Biochemist: This site on HPr, a phosphocarrier protein from Bacillota, sets greasy helical side chains among positive charges and polar loops. How does a nanobody cover the former while accommodating the rest?

The target is: MVSFDYKIKDSMGLHARPVGIMVKASAPYKHTKVTVTHNGASADGKRMFAILGLQVNQGETISVSVEGENEQELADAIRGIFQSENL

The starting nanobody is: QVQLVESGGGLVQAGGSLTLSCVASGRTSSIDLMGWFRQAPGKEREFVAAILTLVGETNYADSVKGRFTISRDDAKNTVYLQMNSLKPEETAVYYCAAATHYSPFFSASGWSYWGQGTQVTVSS

Co-folded model of the target and the binder:
């Protein structure tokens, strides 16, 4: 299992565009679980509406955990997406 | 910048079906989320259904799950709401809405663009 924390700097918070790109990037990893956690609430990282339902705002921190085949590769890809989208 | 035009409303008997359409025009490339709200007389505008334009994932209000289906034709920038097994209490003005980079999706305040609305009347 690989995990990292990410502090949201985007004024729109954890919003649809970066989340959608993450979900699309994760979809090919069929044997890898992605979980997004905020304040003890967890969402399936392959379900956009669950992630958006966490209602994470600017300045708040999420935890992303990735477990399964190619977990390091996918975790790195997700972190890279957040950085390139200036999330 | 983005214009939304609804169609397909009308009068239908309880248990009947209607399909609503919403055509988006203008600078639609920034739209991440499209959906439907409804407002009955004297009530607040309430969430019905949404579809995410990037991945096509859908979400529904509990009161319409299993009876309503939202879909999208990307080539036409059109979103549809198929409403089956309609109930008299679903009489309302149905509004198409679109959101850019916003959350939350279930609240009207999170949506950037709105149509004029289309009346749906379900007679008992």
């Amino acid at each position: 299992m690989v995990s990292f924390d990410y502090k949201i700097k985007d004024s729109m918070g954890l919003h649809a565009r970066p989340v959608g790109i993450m979900v699309k990037a994760s979809a090919p990893y069929k044997h890898t679980k992605v979980t997004v956690t905020h304040n003890g609430a967890s969402a399936d990282g392959k379900r956009m509406f669950a992630i958006l339902g966490l209602q994470v705002n600017q300045g708040e921190t999420i935890s992303v955990s990735v477990e399964g085949e190619n977990e390091q590769e996918l975790a790195d890809a997700i972190r890279g997406i957040f950085q390139s989208e200036n999330l | 910048q983005v214009q939304l035009v609804e169609s397909g409303g009308g009068l239908v008997q309880a248990g009947g079906s209607l399909t609503l359409s919403c055509v988006a025009s203008g600078r639609t490339s920034s739209i991440d989320l499209m959906g439907w709200f409804r407002q009955a007389p004297g009530k607040e505008r309430e969430f019905v259904a949404a579809i995410l334009t990037l991945v096509g994932e859908t979400n529904y209000a509990d009161s319409v799950k299993g009876r309503f289906t939202i879909s999208r034709d990307d080539a036409k920038n059109t979103v549809y709401l198929q409403m089956n097994s309609l109930k008299p209490e679903e009489t309302a003005v149905y509004y198409c809405a679109a959101a850019t980079h916003y959350s939350p999706f279930f609240s009207a305040s999170g949506w950037s663009y709105w149509g004029q609305g289309t009346q749906v009347t379900v007679s008992s």

Structural biologist: Every structure and outcome here is computed, with none confirmed by experiment. Numbering is sequential along each chain, not by antibody convention, and edits always refer to the binder.

Biochemist: Are Ile51→Val, Glu57→Asn and Ser103→Pro likely to reinforce the interaction?

Structural biologist: No, they likely undermine it. In CDR2, Glu57 forms a salt bridge with target Arg47 and hydrogen bonds to the target backbone at Met48 and Phe49. Shorter, neutral asparagine may lose these, but the candidate has no reliable placement to show it.

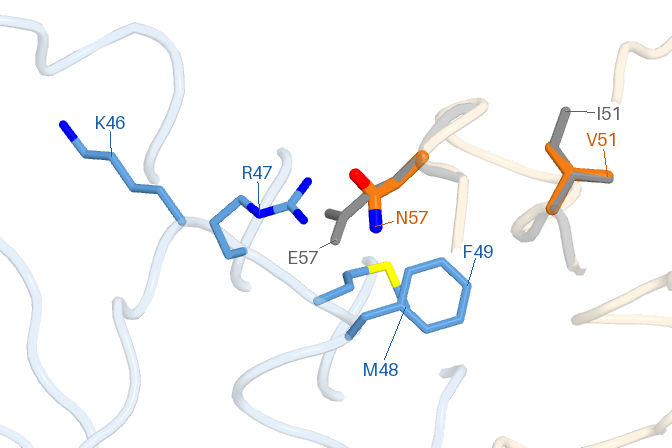
Glu57→Asn and Ile51→Val overlaid on the earlier pose near target Arg47, Met48 and Phe49, with old side chains gray, new ones orange and target residues blue. These views use one predicted model apiece and draw its polar contacts as dashes; a bond that most other predictions lack is treated as absent in the text.

Biochemist: With Val55→Arg, Glu57→Asn, Tyr102→Lys and Ser103→Lys, is binding tightened or loosened?

Structural biologist: Loosened, by the look of the prediction, and the pose is uncertain. Binder Val55 lies against target Lys24 and Met48, so added positive charge may be repelled.

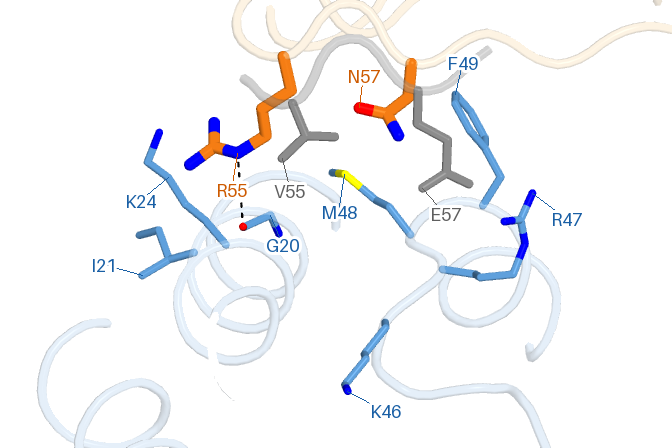
Glu57→Asn and Val55→Arg near target Lys24, Arg47 and Met48.

Biochemist: Are Leu33→Gly, Leu54→Pro and Thr58→Tyr likely to strengthen binding?

Structural biologist: No, they probably weaken it. Leu33 in CDR1 touches target Phe49, while Leu54 in CDR2 covers target Gly20, Ile21 and Lys24. Both patches may suffer, though no clear pose emerges.

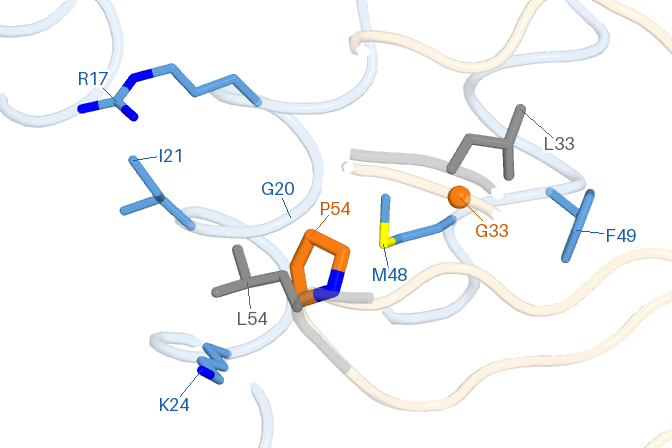
Leu54→Pro and Leu33→Gly near target Ile21, Lys24 and Phe49.

Biochemist: Does Pro104→Met leave the target bound more firmly?

Structural biologist: No, about as firmly, as modelled. Either CDR3 side chain rests against target Gln55, so proline stays.

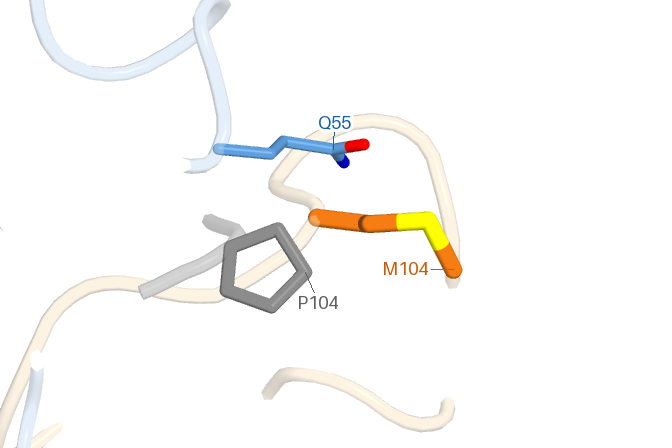
Pro104→Met beside target Gln55.

Biochemist: Do Asp32→Pro, Leu52→Pro, Tyr102→Phe and Ser103→Arg improve complementarity?

Structural biologist: No, predicted binding worsens, with no dependable pose. Binder Asp32 meets target Ala16, and binder Leu52 meets target Met48, Phe49 and Leu52. Prolines could distort both loops, but no edit is isolated.

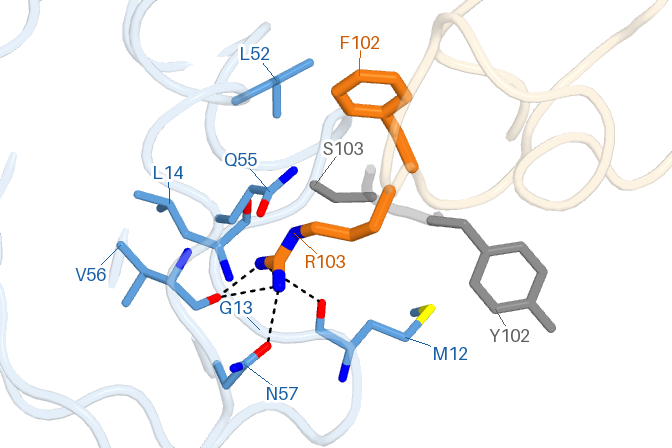
Tyr102→Phe and Ser103→Arg near target Met12, Leu52 and Gln55.

Biochemist: Does the Leu33→Tyr candidate gain or lose affinity?

Structural biologist: It loses predicted affinity and cannot be placed reliably. Leucine fits against target Phe49, and I infer that the larger tyrosine crowds that spot.

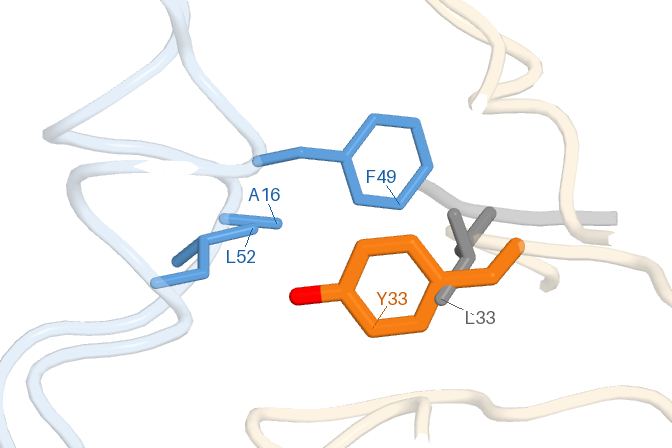
Leu33→Tyr near target Ala16, Phe49 and Leu52.

Biochemist: Is the interaction likely reinforced by Leu33→Asn, Leu52→Ile and Phe105→Leu?

Structural biologist: No, likely undermined. All three original residues touch target Phe49. Polar asparagine may suit that ring poorly, but the new arrangement is unresolved.

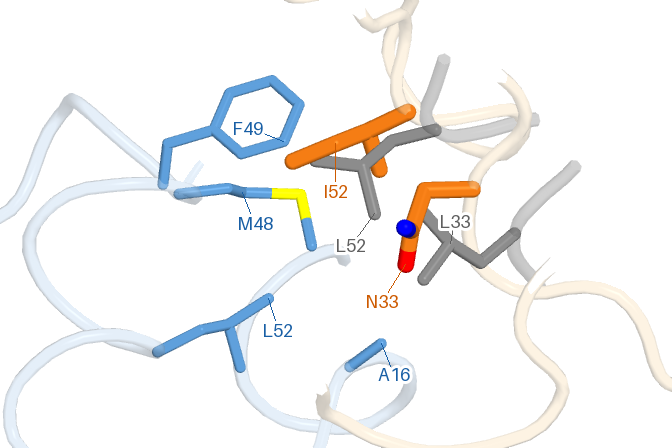
Leu52→Ile and Leu33→Asn near target Met48 and Phe49.

Biochemist: Do Leu33→Glu, Val55→Gly and His101→Arg tighten or loosen binding?

Structural biologist: They are predicted to loosen it. The originals touch target Phe49, Met48 and Met12, respectively. Burying a charge and removing valine's side chain could both hurt, though the pose is doubtful.

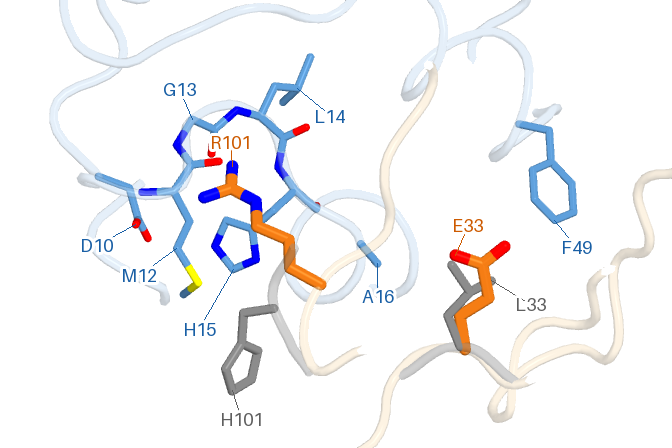
His101→Arg and Leu33→Glu overlaid on the earlier pose near target Met12 and Phe49.

Biochemist: Should Asp32→Thr, Leu33→Thr and Leu54→Phe strengthen binding?

Structural biologist: No, they probably weaken it. Without a trustworthy pose, I can only suggest that binder Thr33 covers target Phe49 poorly, or that binder Phe54 crowds the target helix at Gly20.

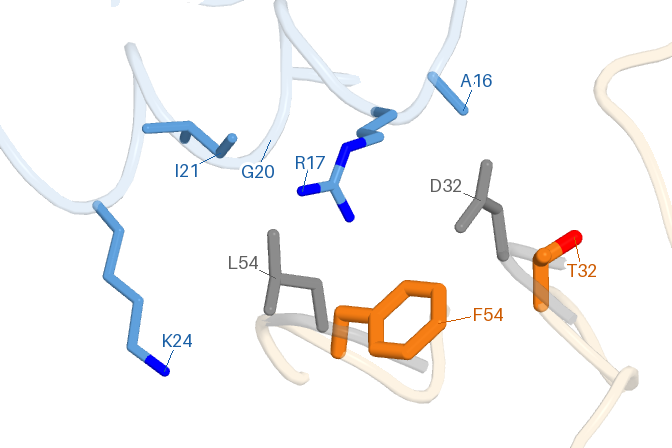
Leu54→Phe and Asp32→Thr near target Ala16, Gly20 and Lys24.

Biochemist: Is the target held more firmly with Ala50→Lys, Ile51→Met, Ser103→Asp and Phe106→Ile?

Structural biologist: No, less firmly in the prediction, so the starting design stands. Binder Ala50 tucks against target Phe49, where a long, charged lysine may not fit. The new contacts are uncertain.

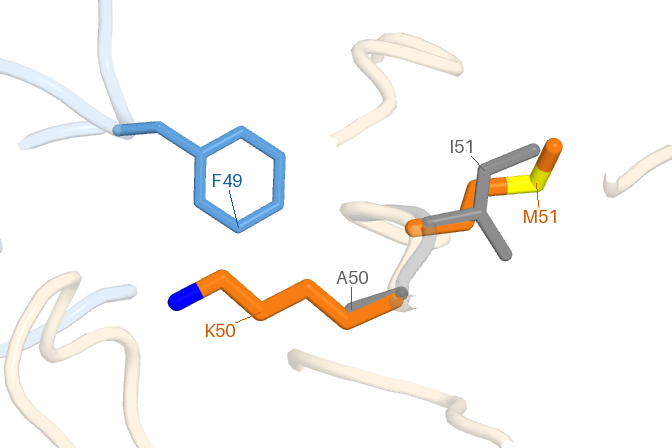
Ala50→Lys and Ile51→Met overlaid on the earlier pose beside target Phe49.

Biochemist: Does Pro104→Gly improve complementarity?

Structural biologist: Yes, predicted binding improves, and the edit is kept. Glycine only grazes target Leu52 and Gln55, but binder Tyr102 gains a backbone-to-backbone hydrogen bond with target Ala16, and binder Phe106 replaces Phe105 against target Phe49. Since methionine here makes little difference, glycine's particular flexibility may let CDR3 resettle.

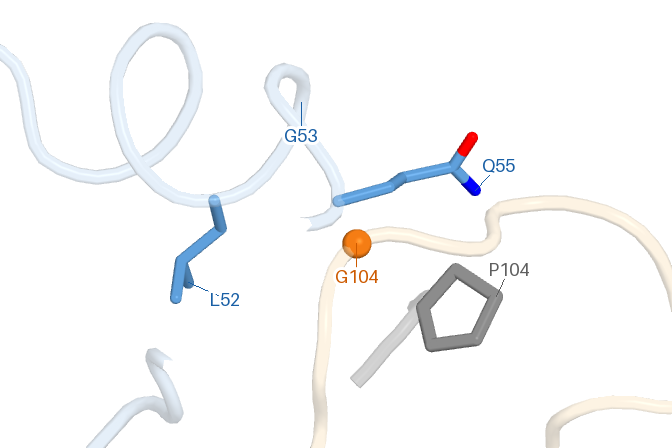
Pro104→Gly near target Leu52, Gly53 and Gln55.

Biochemist: Does His101→Gly gain or lose affinity against the best design so far?

Structural biologist: Neither; predicted affinity is about conserved, and histidine stays. Its packing against target Met12 seems dispensable, since glycine merely brushes target Met12 and His15.

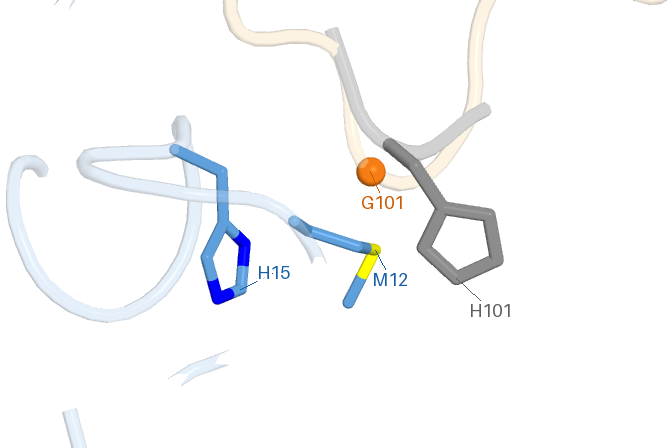
His101→Gly near target Met12 and His15.

Biochemist: Is Leu54→Met likely to reinforce the interaction?

Structural biologist: Yes, likely, and it carries forward. Methionine trades target Ile21 for Arg17 and Lys24, keeping the Gly20 contact and a backbone hydrogen bond to Lys24. Its flexible chain may fit along the hydrocarbon stems of those basic residues.

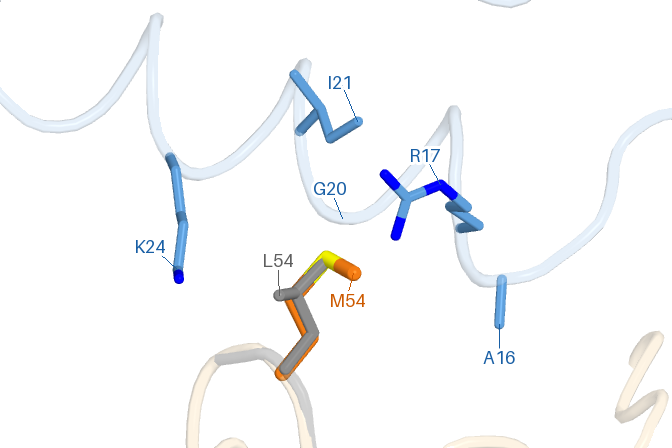
Leu54→Met near target Arg17, Gly20, Ile21 and Lys24.

Biochemist: With Ser103→Arg, is binding tightened or loosened?

Structural biologist: Tightened, as modelled, so it is kept. Serine scarcely reaches target Leu52 and Gln55. Arginine lies against target Met12, hydrogen bonds to the target's Met12 and Val56 backbones and to Asn57, and adds a backbone hydrogen bond with Gln55. Its length and multiple donors plausibly suit these loops. Meanwhile, binder Val55 picks up target Val23, and binder Met54 loses its hydrogen bond.

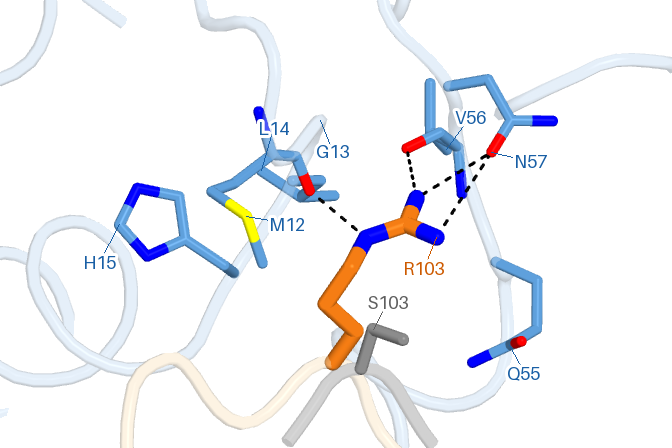
Ser103→Arg near target Met12, Gln55, Val56 and Asn57.

Biochemist: Are Asp32→Ala, Leu52→Pro, Tyr102→Asp and Phe105→Tyr likely to strengthen binding?

Structural biologist: No, they probably weaken it greatly, and no credible pose remains. Binder Tyr102 now covers target Ala16, Phe49 and Leu52, a nonpolar patch presumably ill suited to aspartate. Proline may also disrupt CDR2.

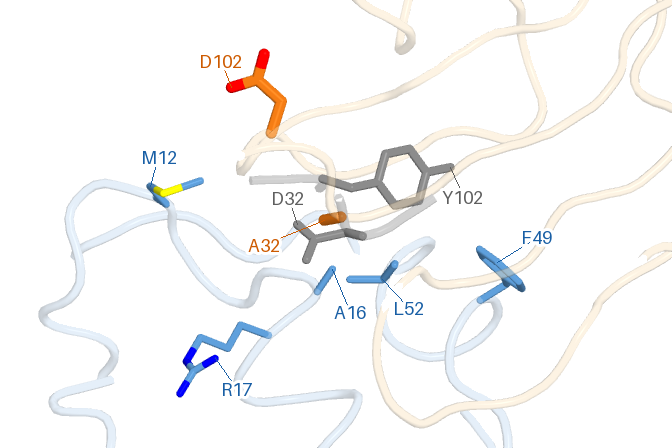
Tyr102→Asp and Asp32→Ala near target Ala16, Phe49 and Leu52.

Biochemist: Do Leu52→Ile, Phe105→Ser and Phe106→Leu leave the target bound more firmly?

Structural biologist: Yes, more firmly by prediction, and all three are kept. Binder Ile52 still meets target Met48 and Phe49, while binder Ser105 and Leu106 retain only glancing contact with target Gln55 and Phe49, respectively. Binder Met54, Val55 and Tyr102 lose target Arg17, Val23 and Phe49, in that order. The contacts don't explain this gain.

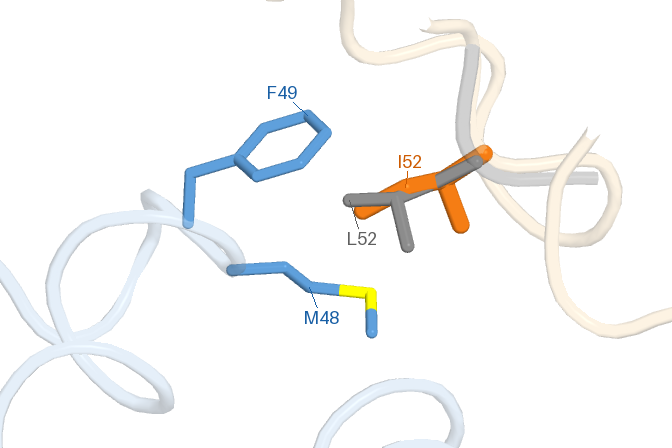
Leu52→Ile beside target Met48 and Phe49.

Biochemist: Does Thr58→Leu improve complementarity?

Structural biologist: No, computed binding is essentially unchanged, so threonine stays. Either CDR2 residue only skims target Arg47 and Phe49.

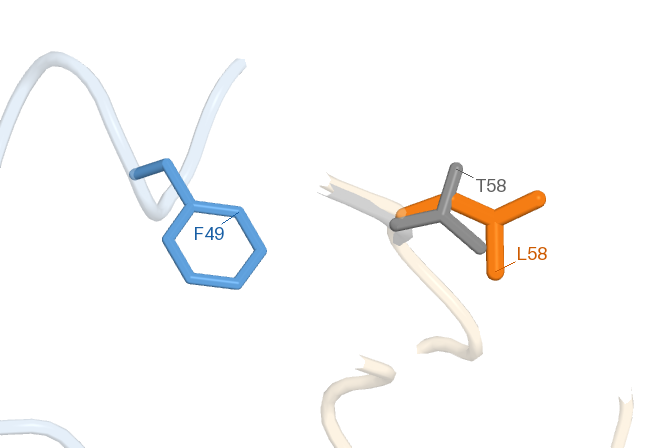
Thr58→Leu near target Phe49.

Biochemist: Does the Arg103→Leu candidate gain or lose affinity?

Structural biologist: It loses predicted affinity, so arginine stays. Leucine still touches target Met12 but makes none of arginine's hydrogen bonds, which suggests that they matter. Binder Tyr102 also loses its bond to target Ala16 while regaining Phe49, and binder Met54 loses a contact it has by now recovered with target Ile21.

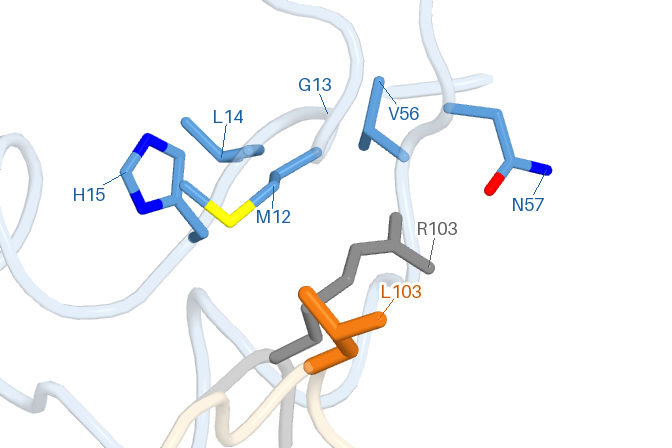
Arg103→Leu near target Met12, Val56 and Asn57.

Biochemist: Is the interaction likely reinforced by His101→Gly, Tyr102→Phe, Trp111→Phe and Ser112→Asp?

Structural biologist: Yes, likely reinforced, and all four are kept. Binder Phe102 retains target Ala16 and Leu52, including the backbone bond, and adds Phe49. Binder Met54 regains target Arg17, and binder Leu106 settles against Phe49. Binder Gly101 hardly touches target Met12, and positions 111 and 112 make no consistent contact. Closer nonpolar packing may help, but no single edit can be credited.

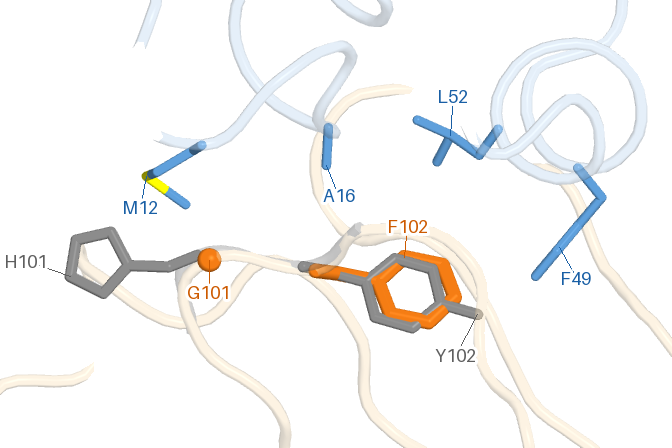
Tyr102→Phe and His101→Gly near target Met12, Ala16, Phe49 and Leu52.

Biochemist: Which design is best overall?

Structural biologist: That last candidate, with a confidently modelled interface and far better predicted binding than the start: QVQLVESGGGLVQAGGSLTLSCVASGRTSSIDLMGWFRQAPGKEREFVAAIITMVGETNYADSVKGRFTISRDDAKNTVYLQMNSLKPEETAVYYCAAATGFRGSLSASGFDYWGQGTQVTVSS

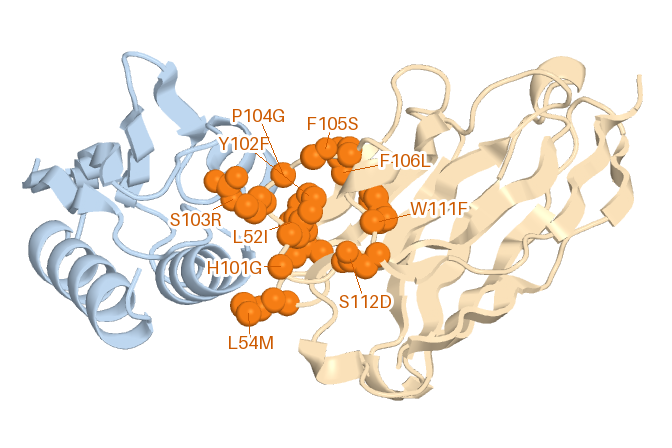
The final complex, with the target pale blue, the binder pale orange and side chains that differ from the start as orange spheres.

Biochemist: So what does this target want from a binder?

Structural biologist: The predictions favor a largely nonpolar collar around target Phe49, made of binder Leu33, Ile52, Phe102 and Leu106, with Asn59 alongside. Binder Glu57 accepts hydrogen bonds from the target backbone at Met48 and Phe49. Along the other helix, binder Asp32 meets target Ala16, flexible Met54 spans target Arg17 to Lys24, and Val55 bridges target Lys24 and Met48.

In CDR3, they favor glycine at 104, a long hydrogen bond donor like arginine at 103, and an aromatic residue at 102 whose backbone pairs with target Ala16. They disfavor tyrosine at binder position 33 and leucine at 103. Other replacements of Leu33, loss of Glu57, prolines in CDR2 and new charges against target Phe49 also look worth avoiding, though that evidence comes only from combined edits.